Q: What stands out on this target is a loop glutamate that two arginines of the starting antibody reach for. The target is UPF0235 protein H0W35_04040, from an Actinomycetes bacterium. All structures and outcomes here are computed, not measured: each effect on binding is a structure prediction model's guess, presumably a reasonable one.
Target sequence: MEGPSTRLRLRVSPGAPRSEIVGSHGEAWKVRVAAAPESGKANRAVADLLAATFEIPRARITIVNGKTSRDKTVVVEGLTSEVAGERLSVPAGAR
Starting heavy and light variable domains: VH: QVQLVQSGAEVKKPGSSVKVSCKASGYDLSDYRMHWVRQAPGQGLEWIGYIFAYSGLYEYNQKFKDKATITADESTNTAYMELSSLRSEDTAVYYCARPQPEEDYWGQGTLVTVSS VL: DIQMTQSPSTLSASVGDRVTITCSASSSKFPVHWYQQKPGKAPKLLIYTASHLQSGVPARFSGSGSGTEFTLTISSLQPDDFATYYCHQRTVYSSTFGQGTKVEVK

A model of the two together, with the target as the first chain:
């Protein structure tokens, strides 16, 4: 398990019908999650989605800032920022 | 060391079902996506679906949505794929696989032969 | 869903040749992975996320590309490299393999 931590900035929209990576905006990634905004459910849904996207255990994903905000900062262990960015790319037709 | 060991070859009649197992060792299978992929004789690779048991996420290739059922048993660290209503075109080698950024792990494959 | 088209389907080459295999996605940029498969064996990952060499894979293998076009290059073909190669994209929603490219002895 090599490589540095990667820091990601997210703009999170809770309450979506399905969790998904929507795209990027500036230096942040736009994410929808199928969870209510309360009681940390959105934070769990964000971690689950990123773990699935990066194909790593959720334990490597830490919300280090914005736990109660739509603007979150996440640290991902074991991926370079280049690899993380490539895996977060959104398919054509997603809006 | 990570290992995926699949159940042995099966010979089945059309219309029956088969359940292939994939036992993981060296890690907790629920922590990663587990994929199933098939390869018919002389053909390319076809993705069937995956399960990510810890997160409750799963997806199926639309082609196999009514054919395959993918499950995991966390207590035995074993993933399963069941194929129903077998037809001769379902004859293939079936693989389980755990991809990750730096390394993939694949089972040895399970040949399922469907013939009358 | 994304369709992945590999070219060529079969390639005849000699040891020492530079070999290039291409993979076209039908719509948009996704992480592309490259696999090698020999008869009777499970596929083996060579390149992940377009251009990153898997640990233990010889330096003669490289990957490049972005958007909808990706390539796998073998700079100087070795006897161990005669095999079938697949490009692969997967997301949290789907997974698609190319149809494969068989590299065989000229």
């Amino acid at each position: 398990m090599e490589g540095p931590s990667t820091r990601l900035r997210l703009r999170v929209s809770p309450g979506a019908p399905r969790s998904e990576i929507v795209g990027s905006h500036g230096e942040a990634w736009k994410v929808r999650v199928a969870a209510a905004p309360e009681s940390g459910k959105a934070n769990r849904a964000v971690a689950d989605l990123l773990a699935a996207t990066f194909e790593i255990p959720r334990a490597r994903i830490t919300i280090v800032n914005g736990k109660t905000s739509r603007d979150k900062t996440v640290v991902v262990e074991g991926l370079t920022s280049e690899v993380a960015g490539e895996r977060l790319s959104v398919p054509a037709g997603a809006r | 060391q990570v290992q995926l060991v699949q159940s042995g070859a099966e010979v089945k009649k059309p219309g029956s079902s088969v359940k292939v197992s994939c036992k993981a060792s060296g890690y907790d299978l629920s922590d990663y996506r587990m994929h199933w992929v098939r390869q018919a004789p002389g053909q390319g690779l076809e993705w069937i679906g995956y399960i990510f048991a810890y997160s409750g996420l799963y997806e199926y290739n639309q082609k196999f949505k009514d054919k395959a059922t993918i499950t995991a048993d966390e207590s035995t660290n074993t993933a399963y794929m069941e194929l129903s209503s077998l037809r001769s075109e379902d004859t293939a080698v079936y693989y389980c696989a755990r991809p990750q950024p730096e390394e993939d792990y694949w089972g040895q494959g399970t040949l399922v032969t469907v013939s009358s | 869903d994304i369709q992945m088209t590999q070219s060529p389907s079969t390639l005849s080459a000699s040891v020492g040749d530079r070999v290039t295999i291409t993979c076209s996605a039908s719509s948009s940029k996704f992480p592309v992975h490259w696999y090698q498969q020999k008869p009777g064996k499970a596929p083996k990952l060579l390149i992940y996320t377009a251009s990153h060499l898997q640990s233990g894979v010889p330096a003669r293998f490289s990957g490049s590309g972005s958007g909808t076009e990706f390539t796998l290059t073998i700079s100087s073909l070795q006897p161990d490299d005669f095999a079938t190669y697949y490009c692969h994209q997967r997301t949290v929603y789907s997974s698609t393999f190319g149809q494969g490219t068989k590299v065989e002895v000229k």
Which residues are those?

A: The glutamate is the target's Glu55, and the arginines are heavy-chain Arg33 and light-chain Arg90, each modelled in a salt bridge with it. Around it lie small and greasy target residues (Leu49, Ala51, Ala52) and several arginines (Arg18, Arg44, Arg58, Arg87). Numbering simply counts along each chain.

Q: Take the starting design as the parent. What do light-chain histidine 52 to valine (second loop) and arginine 90 to lysine (third loop) do together?

A: This mutant scores far below the parent, which stays. In the parent, His52 lies against the target's Glu82 and Val83 and hydrogen-bonds to Glu86, while Arg90 pairs with Glu55. The mutant has no reliable modelled placement, so its new contacts can't be read. Valine can't replace the histidine's hydrogen bond, which may contribute; lysine at least keeps the positive charge.

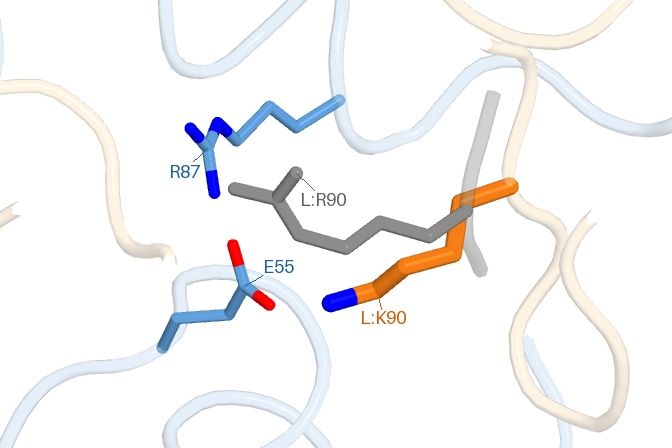
Light-chain arginine 90 to lysine, old side chain gray and new one orange, laid onto the earlier pose near the target's Glu55 and Arg87 in blue. These views use one predicted model apiece and draw its polar contacts as dashes; a bond that most other predictions lack is treated as absent in the text.

Q: And light-chain arginine 90 to tyrosine with tyrosine 93 to aspartate, both in the third loop?

A: It is predicted to bind far worse, so the parent is unchanged. Tyr93 starts out against the target's Arg18, with its side chain hydrogen-bonded to the backbone of Ser19. Again the model settles on no trustworthy pose. Aspartate has no aromatic ring to lay against Arg18, a possible part of the loss, but the two edits can't be separated.

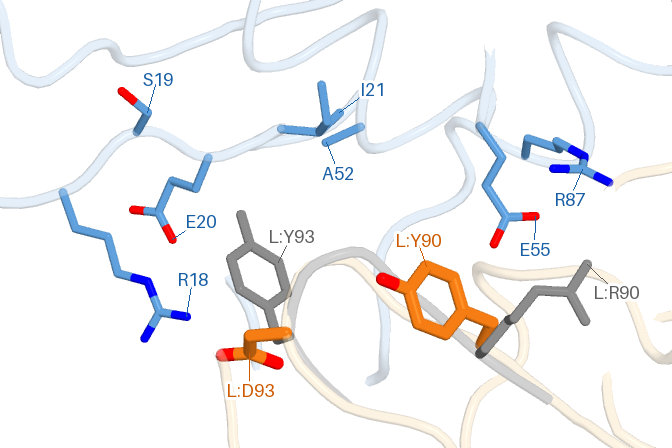
Light-chain tyrosine 93 to aspartate and arginine 90 to tyrosine, laid onto the earlier pose near the target's Arg18, Ser19 and Glu55.

Q: Next, four edits: heavy-chain arginine 33 to leucine (first loop) and serine 55 to lysine (second loop), with light-chain histidine 52 to tyrosine and tyrosine 93 to tryptophan.

A: By the score this mutant is far inferior, and the parent stands. Four contact positions change at once: Arg33 at Glu55 and Ala52, Ser55 hydrogen-bonded to the target's Asp48, His52 at Glu86, and Tyr93 at Arg18. No dependable pose emerges. Lysine is much bulkier than serine, so crowding beside Asp48 is one possible cause.

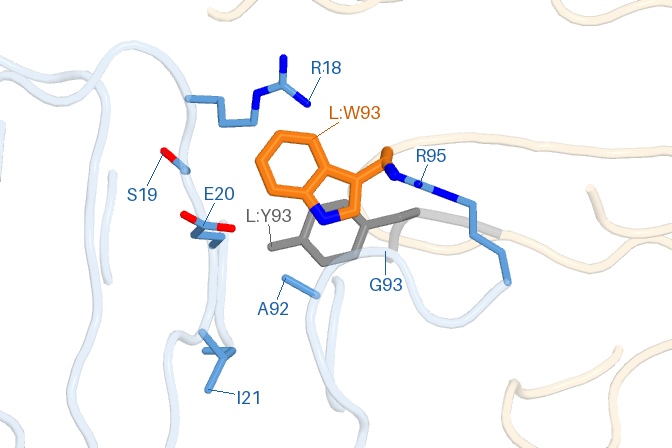
Light-chain tyrosine 93 to tryptophan near the target's Arg18, Ser19, Glu20 and Arg95.

Q: What about light-chain tyrosine 48 to phenylalanine, in the framework, with tyrosine 93 to alanine?

A: Binding is predicted to diminish greatly; the parent remains. Tyr48 only grazes the target's Val83, whereas Tyr93 has the Arg18 and Ser19 contacts. Alanine is too small to cover what the tyrosine covered, a likely factor, though the mutant's placement is too uncertain to show it.

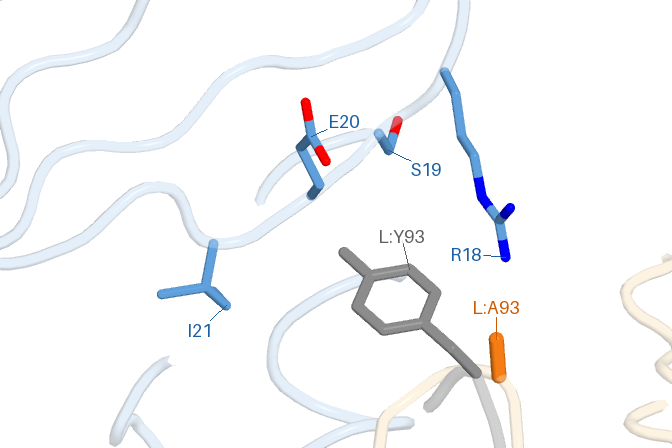
Light-chain tyrosine 93 to alanine, laid onto the earlier pose near the target's Arg18, Ser19, Glu20 and Ile21.

Q: Now heavy-chain arginine 33 to glycine and light-chain valine 92 to isoleucine, in the third loop.

A: This pair is predicted to boost binding greatly and becomes the new parent. Gly33 makes no steady contact, so the salt bridge from Arg33 to Glu55 is gone. Ile92 keeps the valine's contacts with the target's Leu49 and Ala52 and adds Thr53, as a larger greasy side chain plausibly would. The whole pose also shifts: heavy-chain Asp31 now pairs with Arg58, and Phe52 reaches Asp48 as well as Ala51 and Ala52. Which edit matters more is unknown.

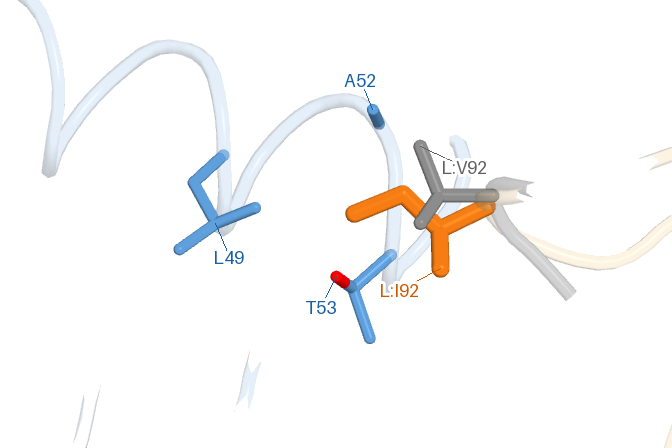
Light-chain valine 92 to isoleucine near the target's Leu49, Ala52 and Thr53.

Q: On that parent, four heavy-chain edits: tyrosine 32 to leucine in the first loop, then phenylalanine 52 to leucine, tyrosine 54 to asparagine and leucine 57 to methionine in the second.

A: The mutant scores far below the parent and is dropped. Leu32 trades the target's Pro57 for Ile56, Leu52 keeps Asp48 but loses both alanines, and Asn54 is left with only a backbone hydrogen bond to Arg44. Met57 actually gains Leu49 and Ala52. Unedited Ser55 loses its hydrogen bonds to Asp48. Less aromatic surface may explain some of this, but the edits came together.

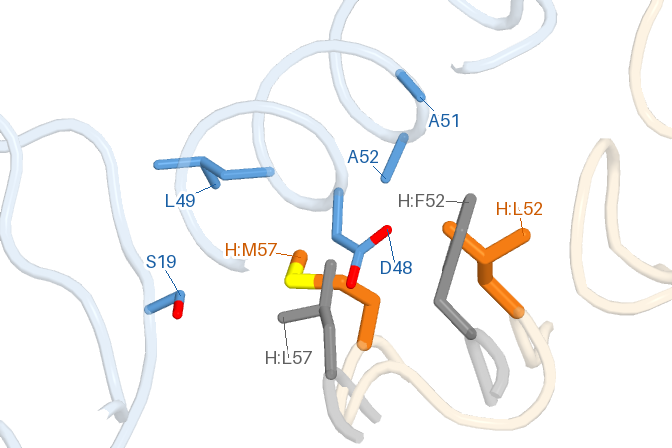
Heavy-chain leucine 57 to methionine and phenylalanine 52 to leucine near the target's Asp48, Leu49, Ala51 and Ala52.

Q: Then heavy-chain tyrosine 54 to serine, with glutamate 102 to glycine in the third loop?

A: It is superior by the score and is the new parent. Tyr54 lay against the target's Arg44, Asp48 and Arg58; Ser54 instead hydrogen-bonds to all three, using its backbone for Arg44. A small polar side chain plausibly suits this charged patch. Position 102 touches nothing before or after, though its edit can't be ruled out as a contributor.

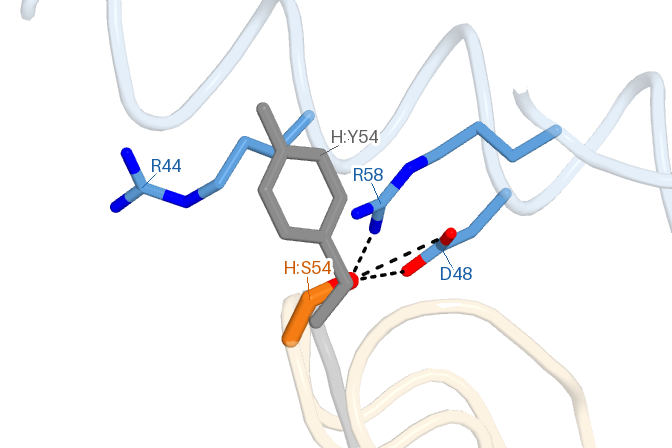
Heavy-chain tyrosine 54 to serine near the target's Arg44, Asp48 and Arg58.

Q: Heavy-chain phenylalanine 52 to histidine and serine 54 to glutamate?

A: Predicted binding is far worse, and the parent is kept. His52 still meets Ala52 but leaves Asp48 and Ala51 for Glu55 and the backbone of Ile56. Glu54 keeps only a hydrogen bond to the backbone of Arg58. The pose shifts, and Asp31 loses its salt bridge with Arg58. Histidine is more polar than phenylalanine, perhaps a poorer match for the alanines.

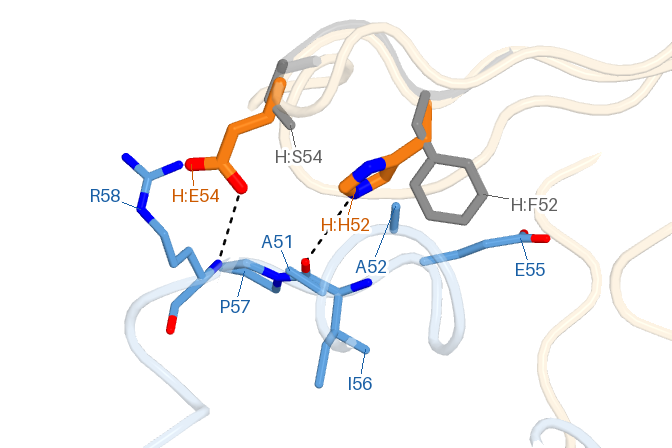
Heavy-chain phenylalanine 52 to histidine and serine 54 to glutamate, with the old binder laid onto the new pose, near the target's Ala52, Glu55, Ile56 and Arg58.

Q: In the second light-chain loop, alanine 50 to threonine and histidine 52 to lysine?

A: The score hardly moves, so the parent stays. Neither position touches the target in this parent, His52 having lost its early contacts, and neither new side chain gains any. A few heavy-chain contacts drop out, including one hydrogen bond from Ser54 to Asp48, without a clear cost.

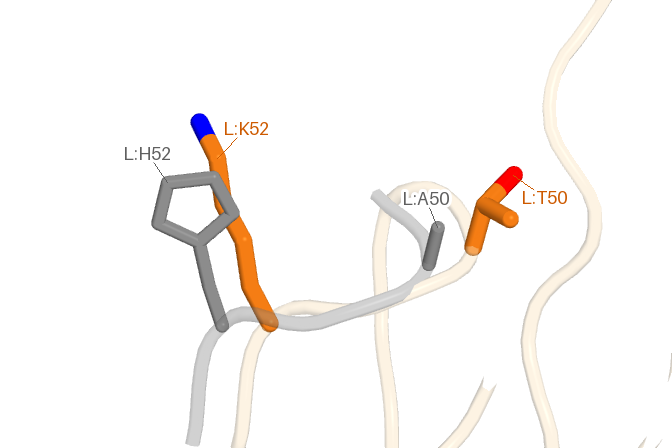
Light-chain alanine 50 to threonine and histidine 52 to lysine, with no target residue close enough to be drawn.

Q: Heavy-chain glutamine 100 to glycine in the third loop, with light-chain phenylalanine 30 to leucine and proline 31 to glycine in the first loop, and arginine 90 to serine?

A: Binding is predicted to be about the same, and the parent holds. Gln100 gives up its contacts with Ile56 and Pro57 and its hydrogen bond to the backbone of Glu55, and Gly31 lets go of Arg87. Leu30 moves from Arg87 and Val90 to Glu82, Val83 and Glu86. Ser90 swaps the salt bridge for hydrogen bonds to Glu55 and Arg87. Gains and losses may offset each other.

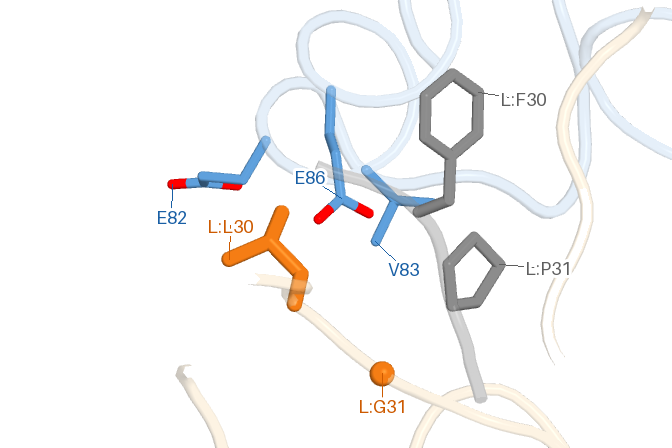
Light-chain phenylalanine 30 to leucine and proline 31 to glycine, with the old binder laid onto the new pose, near the target's Glu82, Val83 and Glu86.

Q: Four heavy-chain edits next: serine 30 to threonine, aspartate 31 to tyrosine, tyrosine 50 to phenylalanine and proline 101 to alanine.

A: This mutant scores below the parent, which stays. Thr30 loses a backbone hydrogen bond to Arg58, and Tyr31 rests against that arginine instead of pairing with it by charge. Phe50 gains Ala52, while Ala101 loses Glu55. The contacts don't show which change is responsible.

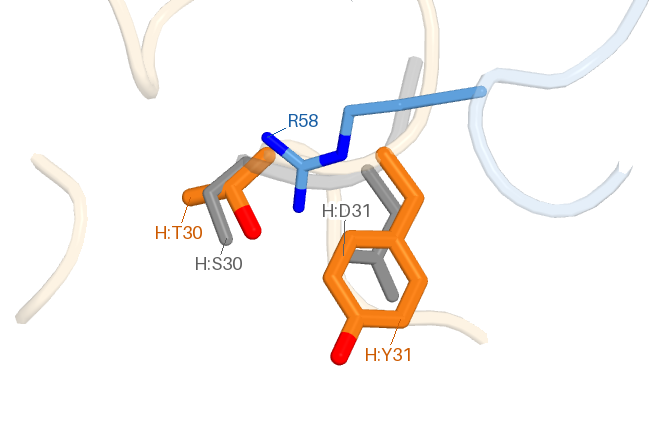
Heavy-chain aspartate 31 to tyrosine and serine 30 to threonine near the target's Arg58.

Q: Light-chain serine 51 to asparagine and arginine 90 to asparagine?

A: No real difference is predicted, so the parent is retained. Position 51 is clear of the target throughout. Asn90 loses the charge pairing but still lies against Glu55 and hydrogen-bonds to it, so a polar side chain may be enough there.

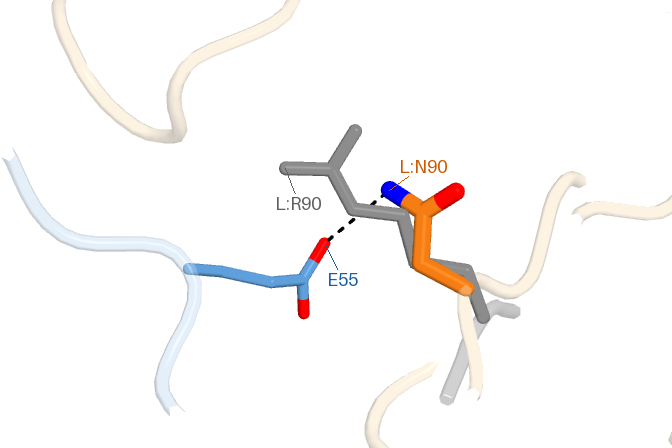
Light-chain arginine 90 to asparagine near the target's Glu55.

Q: Heavy-chain aspartate 28 to serine and tyrosine 58 to threonine, with light-chain phenylalanine 30 to leucine and threonine 91 to asparagine?

A: It is predicted to bind better and becomes the parent. Positions 28, 58 and 91 touch nothing before or after, and Leu30 keeps Val90 while releasing Arg87. Elsewhere, Ser54 now also lies against Arg58, Ile92 regains Ala52, and Asp31 exchanges its salt bridge with Arg58 for a backbone-to-backbone hydrogen bond. These contacts don't clearly explain the gain.

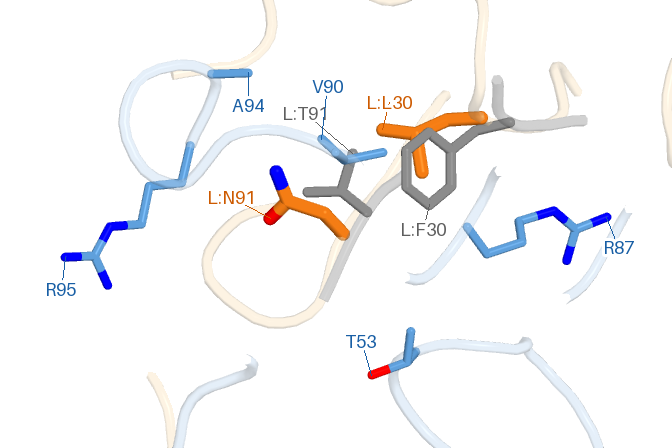
Light-chain phenylalanine 30 to leucine and threonine 91 to asparagine near the target's Arg87, Val90 and Ala94.

Q: Heavy-chain serine 54 to tyrosine, with light-chain proline 31 to alanine, asparagine 91 to methionine and tyrosine 93 to histidine?

A: The mutant is inferior by the score, and the parent remains. Tyr54 covers Arg44, Ala47, Asp48 and Arg58 but forfeits the serine's hydrogen bonds, a plausible cost. Met91 gains Val90 and Ala94, while Leu30 loses Val90. His93 keeps all of the tyrosine's contacts: Arg18, Glu20 and Arg95. Ala31 only brushes Arg87.

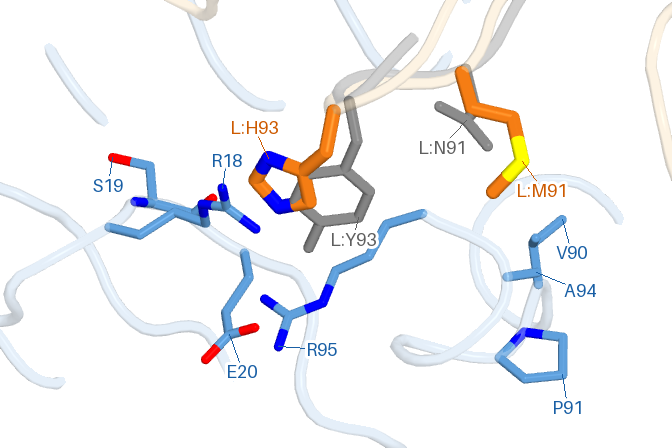
Light-chain tyrosine 93 to histidine and asparagine 91 to methionine near the target's Arg18, Glu20, Val90 and Arg95.

Q: Light-chain histidine 52 to lysine and arginine 90 to asparagine?

A: The two score level, so the parent stays. Lys52 reaches nothing, like the histidine, and Asn90 again keeps a hydrogen bond to Glu55 in place of the salt bridge.

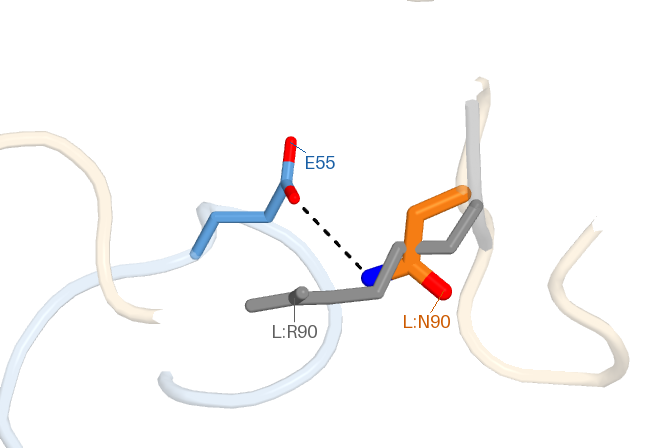
Light-chain arginine 90 to asparagine near the target's Glu55, in the current parent.

Q: Heavy-chain tyrosine 32 to aspartate, phenylalanine 52 to tyrosine, serine 54 to glycine and glutamate 59 to aspartate?

A: Binding is predicted to be worse, and the parent is kept. Asp32 hardly meets Pro57, Tyr52 loses Ala51, and Gly54 loses its hydrogen bonds to Arg44 and Arg58. Asp59 keeps the salt bridge with Arg18 and adds Arg95. Glycine has no side chain to offer the charged patch, which may matter, but four edits are mixed.

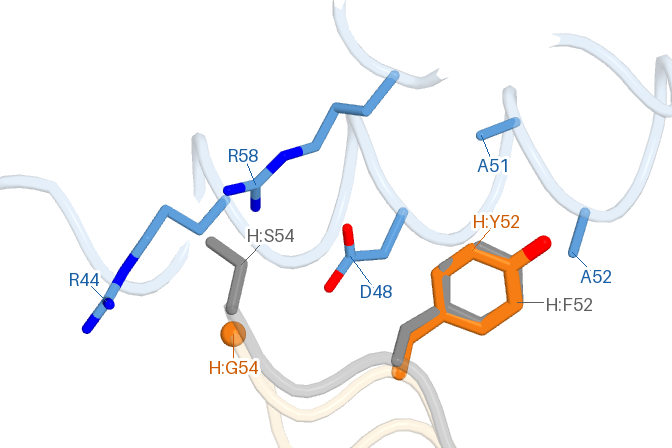
Heavy-chain phenylalanine 52 to tyrosine and serine 54 to glycine near the target's Arg44, Asp48, Ala51 and Arg58.

Q: Light-chain serine 51 to asparagine with histidine 52 to lysine?

A: The result is a tie, and the parent carries on. Neither residue touches the target before or after, which fits the flat score.

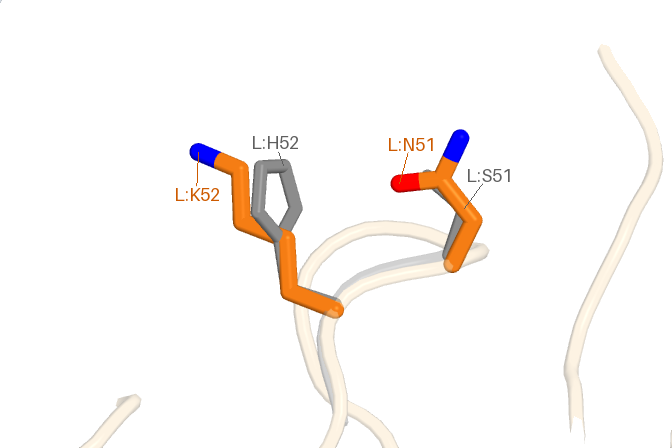
Light-chain serine 51 to asparagine and histidine 52 to lysine, with no target residue close enough to be drawn.

Q: Heavy-chain phenylalanine 52 to leucine and serine 54 to lysine?

A: This one scores far below the parent, which stays. Phe52 had Asp48, Ala51 and Ala52; Ser54 had Arg44 and Arg58. The mutant's pose is too unsure to read. Lysine would put positive charge beside two arginines, a likely problem.

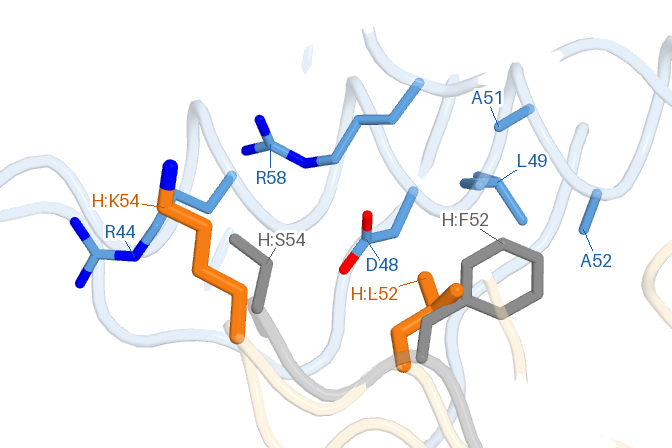
Heavy-chain phenylalanine 52 to leucine and serine 54 to lysine, laid onto the earlier pose near the target's Arg44, Asp48, Ala52 and Arg58.

Q: So which design is best overall?

A: The parent set by the mutant with Ser28, Thr58, Leu30 and Asn91. It also carries heavy-chain Gly33, Ser54 and Gly102 and light-chain Ile92, and is predicted to bind far better than the start.
Final heavy and light variable domains: VH: QVQLVQSGAEVKKPGSSVKVSCKASGYSLSDYGMHWVRQAPGQGLEWIGYIFASSGLTEYNQKFKDKATITADESTNTAYMELSSLRSEDTAVYYCARPQPGEDYWGQGTLVTVSS VL: DIQMTQSPSTLSASVGDRVTITCSASSSKLPVHWYQQKPGKAPKLLIYTASHLQSGVPARFSGSGSGTEFTLTISSLQPDDFATYYCHQRNIYSSTFGQGTKVEVK

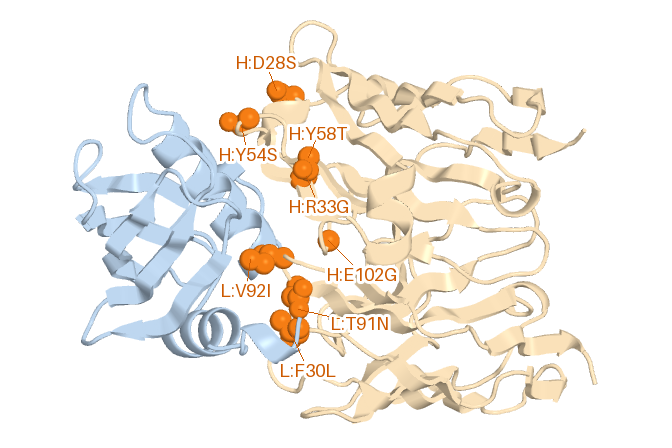
The whole final complex, target pale blue and binder pale orange, with the side chains that differ from the start as orange spheres.

Q: What does this target want from a binder?

A: The predictions favor an aromatic phenylalanine at heavy-chain 52, against Asp48, Ala51 and Ala52; leucine, histidine and tyrosine all appear in losing mutants, though always alongside other edits. At heavy-chain 54, beside Arg44 and Arg58, they favor small, polar serine over tyrosine, glutamate, glycine or lysine, with the same caution. Heavy-chain Ser55 at Asp48 and Tyr32 at Pro57 look worth keeping.

On the light chain, greasy isoleucine at 92 suits Ala52 and Thr53, and tyrosine at 93 suits Arg18; no replacement tried at 93 appears in a winning mutant. Position 90 seems to need something polar for Glu55: in the later parents, mutants with asparagine or serine there do about as well as arginine. Positions 50 to 52 lie off the target in the final pose and tolerate the changes tried in later parents, but offer little to gain.

What to avoid, as far as mixed edits can show, is lysine at heavy-chain 54 or 55, where the target's arginines crowd close. A salt bridge isn't sacred either: the largest predicted gain came in a mutant that gave one up.